# Fitting a minibinder to tropinone reductase I

The target is tropinone reductase I from a flowering plant, possibly only part of the protein: MADVLNFKEKRWSLKGMTALVTGGSRGIGHAIVEELAGFEVAVHTCSRNQTELDQCLQEWKNKGFKVTGSVCDVSHRDQREKLMETVSSIFHGKLNILVNNAAKRMPKAAVEYTAEDISRIMSTNFESVFHFCQLSYPLFKASRYGRIVNISSNSSVVAIPSVSAYEASKGAVNQITKNLACEWAKDNILVNAISPGLIRTSLIESGKQV

The starting design is a 71-residue minibinder: MRKELEVEIEVENEDGNATEEELMEKSERKFGKFLVSFLLKLAKEEEENADEDPGKARIYIQKFFFLLVPN

Predicted complex (target, then binder):
């Protein structure tokens, strides 16, 4: 009886796995880090905000969770490379789980986006995702077990205007998810997207939120 | 083989006095639980399908809605 239960826990357990979660200091990212760590996953996360990150790391240490973190602006290629060097070091060249969550919304009317605004949205929301997937590939190969979850979006169904560039960037993320899933299945690297969305009735009625 | 799953999650306002921040935090926690449940499902499926054709591609695009009731 006990051996059967232990066997089934091994089959359905994340215990002892390693994960990188980008943007884990608040919101959805914080919840993802906390839930993974509660299943005894060793998690590394990152944030642009040193103060928020330090507060989260202390909170998780007090709960007995195995979480480490780096300050990283994911829109910058050199910072992405440095983050992955750290991840490789602390996880001994192996990784099991990548959650690409860091993103920027930057609401504006479509005609008001500057070229720089669009560049920042794309470098943060799309380029970082693709690049972290590329950088993680050798670590997934070394572990022979890779799971990528890309946090996309489905908020375009609400009457909240002004997120066109953000939604376009998430469309691009959906597409690379499909392409990498096909290319990397042979290596036991599964690639999926999960799309959160929020609908507030008061925002729909007022039309004032951007 | 592959499928997209659209999942809507209502944040219940059972006590009627929950603040917007409390509803948002509850929704975020539910999302974290959903994501980890998805990872557990993938781990279960790999164990159960170990002897099947390894060349299958799997693409999951899952939609996950949080509905916050205003006020």

The binder's long helix lies across a largely hydrophobic target surface that includes Leu14, Ile28, Ile32 and Ile194. Its second strand forms backbone hydrogen bonds along the target strand from Asn192 to Ile199. All structures here, and all verdicts on whether binding rises, falls or holds, are computed rather than measured.

## The long helix and the paired strand

Do L39V and E46G reduce the binder's affinity? Yes, they are predicted to. Binder Val39 still meets target Leu14 and Ile97, but glycine at 46 gives up a salt bridge to target Arg147, a hydrogen bond to Asn188 and contact with Tyr145. Either mutation could be responsible, and neither is kept.

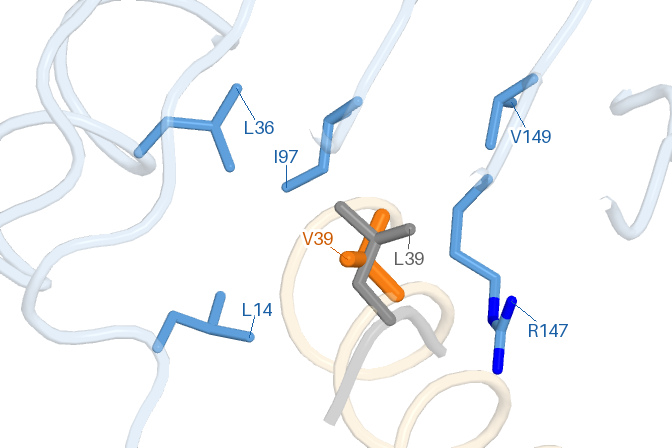
L39V, with the old side chain gray, the new one orange, and target residues including Leu14 and Ile97 blue. Dashes in these pictures mark polar contacts in a single prediction; the text counts only contacts that most of the models share.

Are A43E and F64V good or bad for binding? Good, by prediction, and both carry forward. Binder Ala43 hardly reaches the target, whereas Glu43 hydrogen-bonds to its Tyr145 and pairs with its positive Arg147. Binder Val64 retains the backbone bonds to target Ser195 and Gly197, and valine suits strands, so both mutations may help.

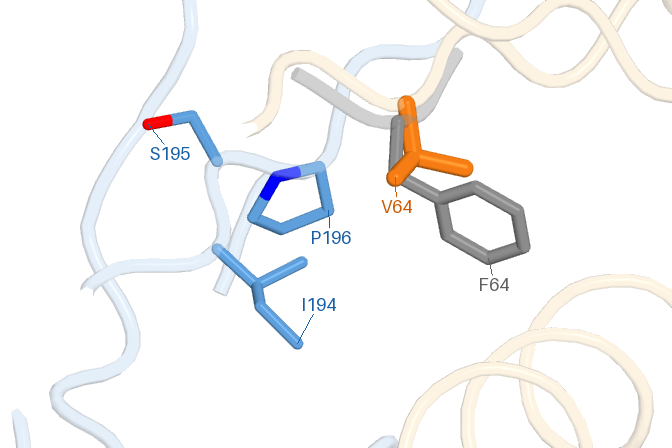
F64V beside target Ile194, Ser195 and Pro196.

How does a variant with Q62M and F65L compare with the best design so far? It probably matches it, and ties are not carried forward. Binder Met62 preserves the backbone bonds to target Ala193 and Ser195, while Leu65 trades the phenylalanine's contacts with target Asn154 and Ile199 for Val157.

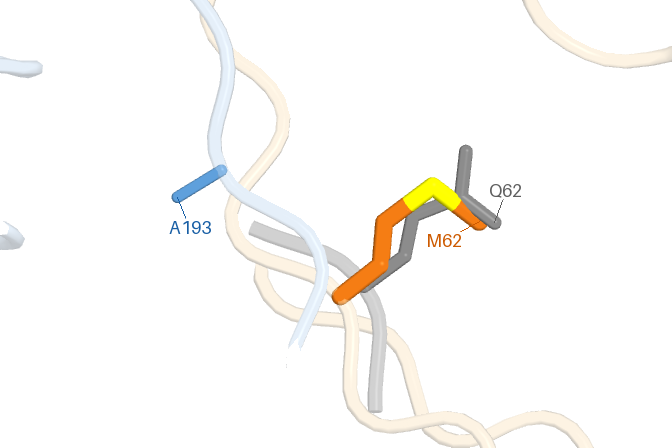
Q62M beside target Ala193.

Do K33L and F66M weaken binding? No, predicted affinity holds. Binder position 33 exchanges a salt bridge with target Glu35 for hydrophobic contact with Phe39. Binder Met66 loses the ring's contact with target Leu198 but keeps the backbone bonds to Gly197 and Ile199, which may matter more.

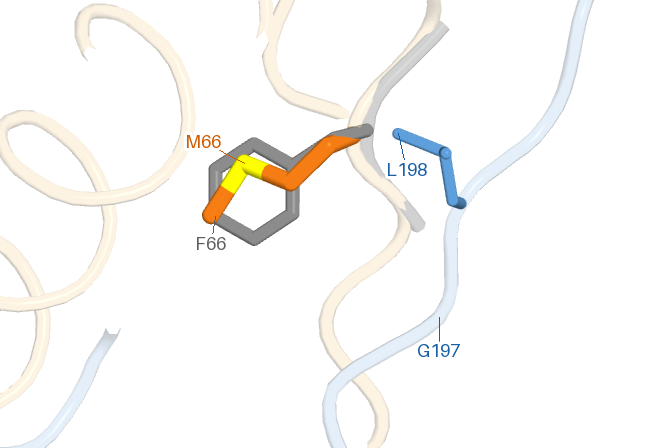
F66M beside target Gly197 and Leu198.

Good or bad for binding: E47Q with Y60V? Neither, as modelled. Binder Gln47 rests against target Trp12 as the glutamate does. Binder Val60 gives up the tyrosine's packing against target Asn192, yet the backbone bonds to Asn192 and Ala193 survive, suggesting the ring is dispensable.

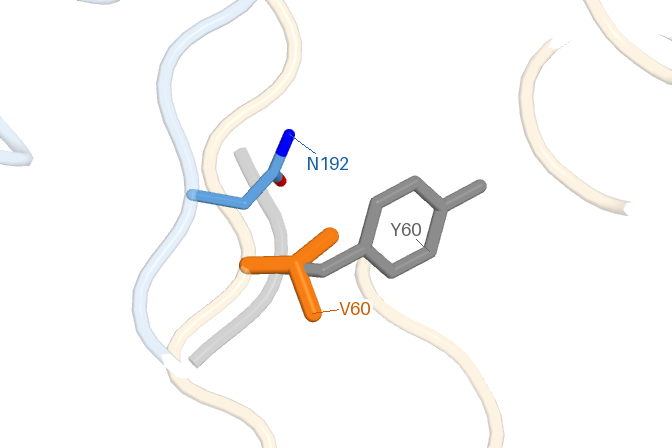
Y60V beside target Asn192.

How do F31I and L40D fare against the best design so far? They probably underperform it. Binder Phe31 spans target Ile28, Ile32, Ile151, Ile194 and Pro196, of which isoleucine reaches only Ile28 and Pro196. Binder Asp40 hydrogen-bonds to target Ser13 but loses the leucine's contact with Leu14. Thinner hydrophobic packing at either spot could explain the drop.

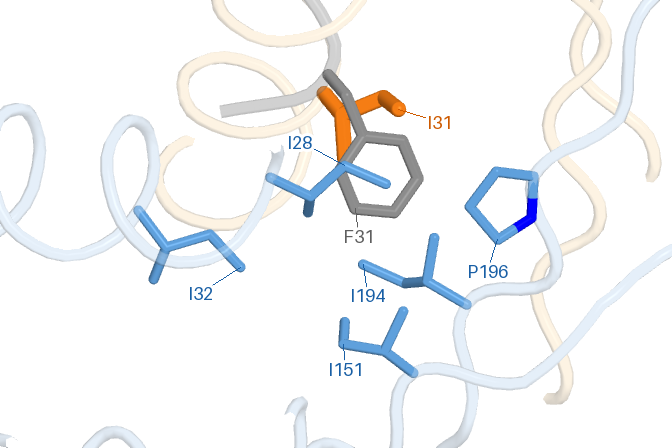
F31I among target Ile28, Ile32, Ile151, Ile194 and Pro196.

## The middle of the strand and its surroundings

Do P54A and I61M lower affinity? No, it is predicted to stay level. Binder Ala54 loses the proline's faint touch on target Ala185. Binder Met61 keeps the isoleucine's contacts with target Thr177 and Lys178 and adds Asn174 and Ala193, though the extra reach brings no net benefit here.

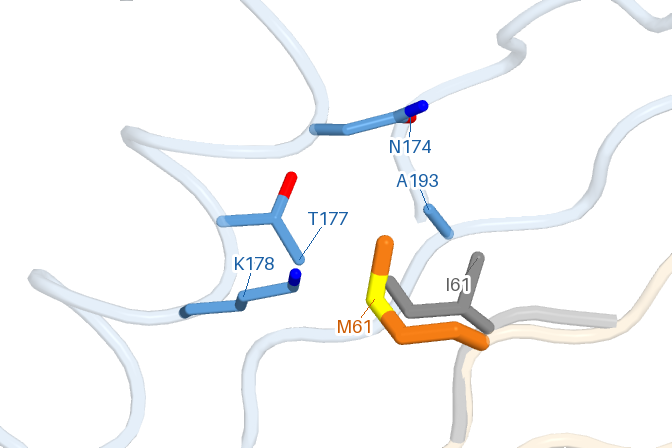
I61M among target Asn174, Thr177, Lys178 and Ala193.

Are V36T and Q62Y helpful or harmful? Neither, computationally. Threonine is close to valine in shape, and binder Thr36 meets the same target residues, Glu35, Leu36 and Phe39. Binder Tyr62 maintains the strand pairing and adds contact with target Ile194.

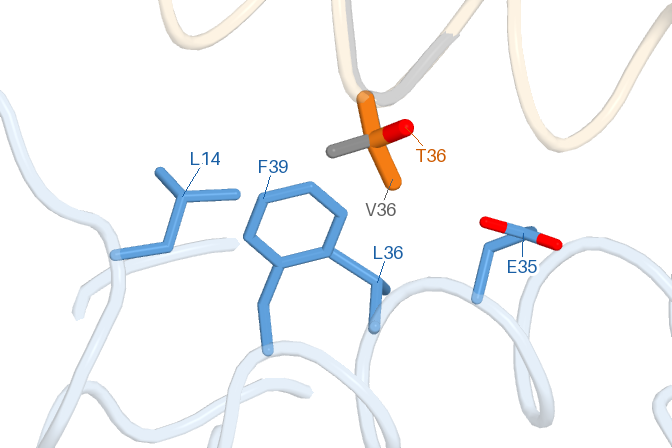
V36T beside target Leu14, Glu35, Leu36 and Phe39.

How does I61M with Q62I compare with the best design so far? It probably outperforms it, and both mutations are kept. Binder Met61 gains target Asn174 and Ala193 while leaving Thr177, and Ile62 adds packing against target Ile194. Met61 and an Ile194 contact have each appeared in a tie, so the gain may come from their combination, or from isoleucine's β-branched shape, which favors strands.

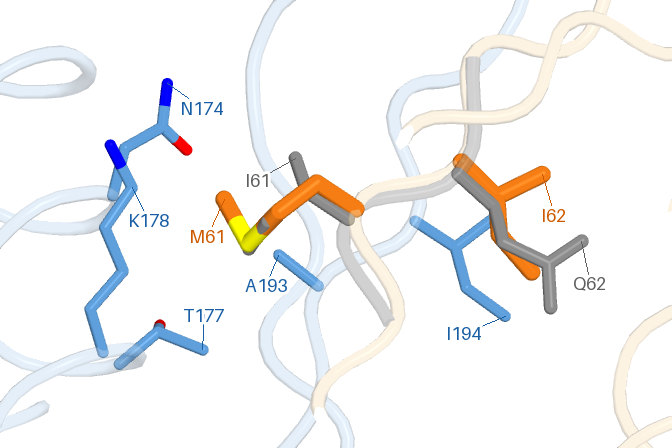
I61M and Q62I with target Asn174, Thr177, Lys178, Ala193 and Ile194.

Do K44I and I59L cost any affinity? No, the prediction is unchanged. Binder position 44 still leans on target Trp12, and position 59 on target Lys178 and Ala181. The new side chains seem to offer equivalent nonpolar surface.

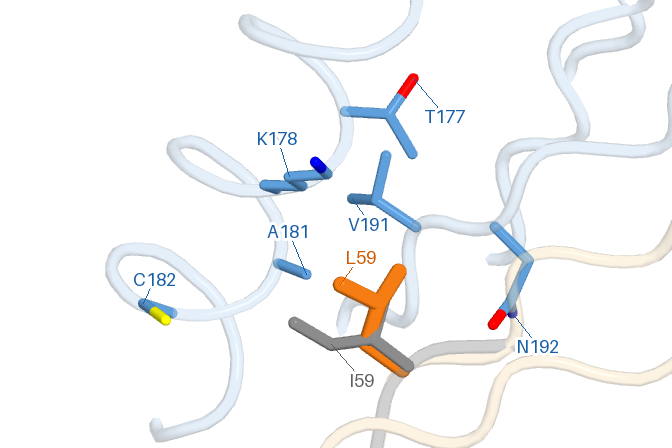
I59L near target Lys178, Ala181 and their neighbors.

## The helix face and the rim

Good or bad for binding: E28G with L39A? Bad, with a large predicted loss. Binder Gly28 loses the glutamate's packing against target Gly27 and Ile28, while Ala39 only grazes target Leu14 and no longer reaches Ile97. Shrinking the leucine probably leaves a hydrophobic gap, and glycine may also loosen the helix.

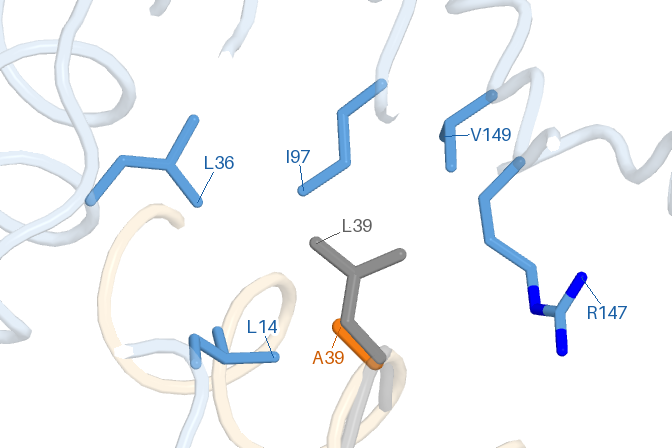
L39A among target Leu14, Leu36, Ile97, Arg147 and Val149.

How do R2E and K44W measure up to the best design so far? They probably match it. At binder position 2, a like-charge encounter with target Lys178 becomes a salt bridge, while position 44 moves from target Trp12 to Phe7. The contacts don't explain why the better charge pairing yields no gain.

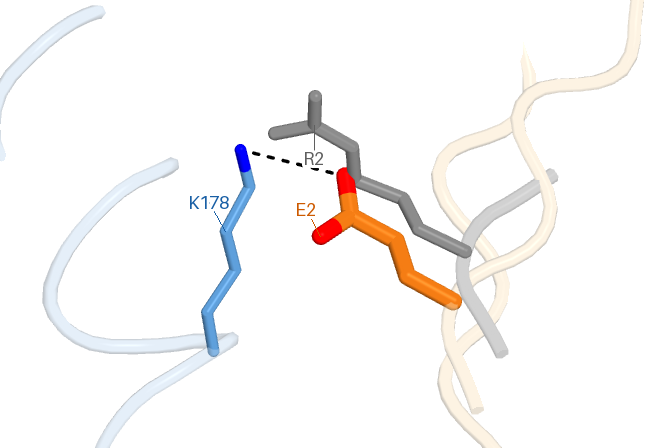
R2E beside target Lys178.

Do E28F and F31M reduce affinity? No, it is expected to stay about the same. Binder Phe28 still covers target Gly27 and Ile28. Binder Met31 holds target Ile28 and Ile194 but lets go of Ile32, Ile151 and Pro196. Flexible methionine may be an adequate filler, or the new ring at 28 may compensate.

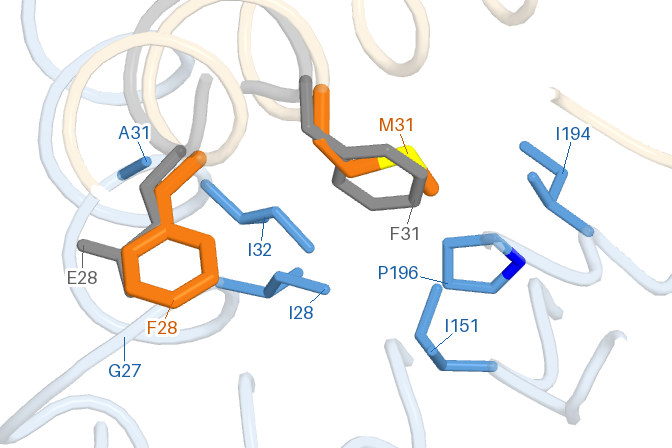
F31M and E28F with target residues including Gly27, Ile28, Ile32 and Ile194.

## Along the strand and into the tail

Are I62V and L67S good or bad for binding? Neither, according to the prediction. Binder Val62, also β-branched, preserves the backbone bonds and the contact with target Ile194. Binder Leu67 has no stable partner in the best design so far, and serine merely brushes target Arg200.

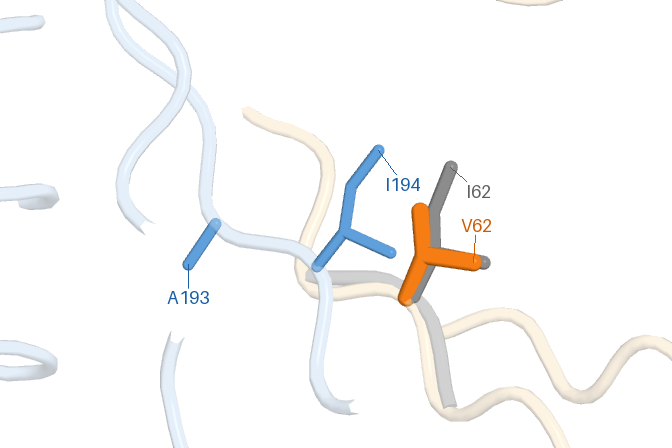
I62V beside target Ala193 and Ile194.

Where do S27V and V69P stand against the best design so far? Probably ahead, and both are kept. Neither original residue engages the target consistently. Now binder Val27 sits against target Leu198, as does binder Met24, and the backbone of Pro69 hydrogen-bonds to target Arg200. Added hydrophobic cover, a stiffer tail or both may account for the gain.

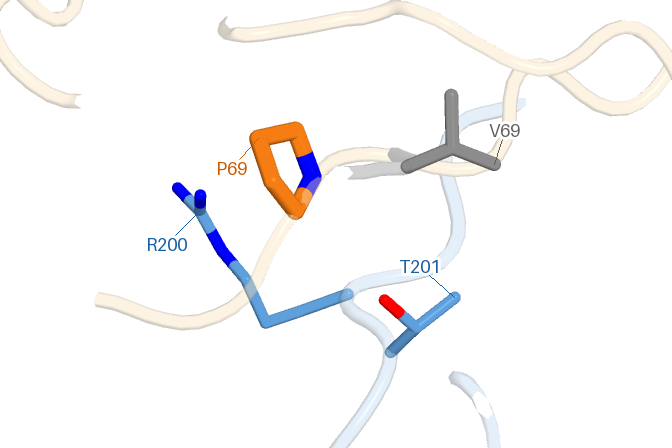
V69P near target Arg200 and Thr201, with the old binder laid onto the new pose.

Do E28K and I59V weaken binding? No, modelled binding is about level. Binder Lys28 keeps target Gly27 but loses Ile28, and binder Val59 keeps target Ala181 but loses Lys178. Neither lost contact appears essential.

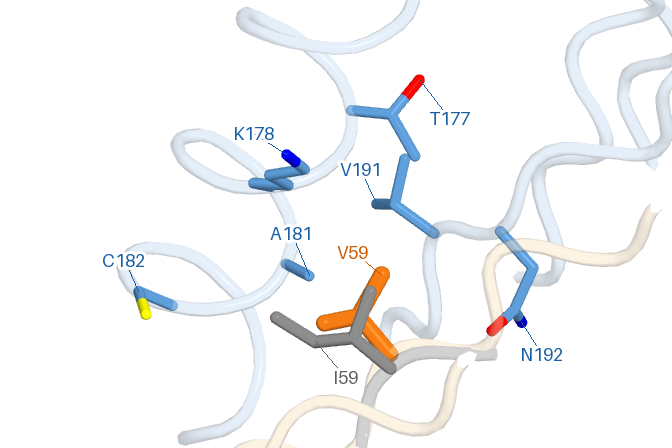
I59V near target Lys178, Ala181 and their neighbors.

## The whole interface

The best design overall carries S27V, A43E, I61M, Q62I, F64V and V69P, and is predicted to bind far better than the start, with a confidently modelled interface.

Its sequence is: MRKELEVEIEVENEDGNATEEELMEKVERKFGKFLVSFLLKLEKEEEENADEDPGKARIYMIKVFFLLPPN

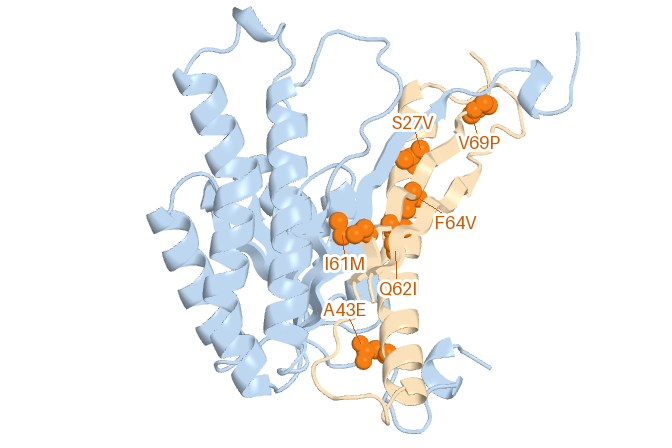
The whole complex, with the target pale blue, the binder pale orange and side chains that differ from the start as orange spheres.

Because the mutations come in pairs, the preferences of single positions are inferences. On the binder's helix, the predictions favor a substantial hydrophobic face: leucine at 39 against target Leu14 and Ile97, leucine at 40, and phenylalanine or perhaps methionine at 31 against target Ile28 and Ile194. Flanking that face, they favor valine at 27 for target Leu198 and glutamate at 43 for target Tyr145 and Arg147.

On the binder's strand, they favor backbone pairing through positions 60, 62, 64, 66 and 68. Side chains there are often interchangeable, but the preferred set has β-branched residues at 62 and 64, methionine at 61 reaching toward target Asn174, and proline just beyond at 69. Charge at binder positions 2, 28, 33, 44 and 47 seems to matter little. The combinations to avoid are those that shrink Leu39 while putting glycine in the helix, or that trim Phe31 while placing a charge at 40.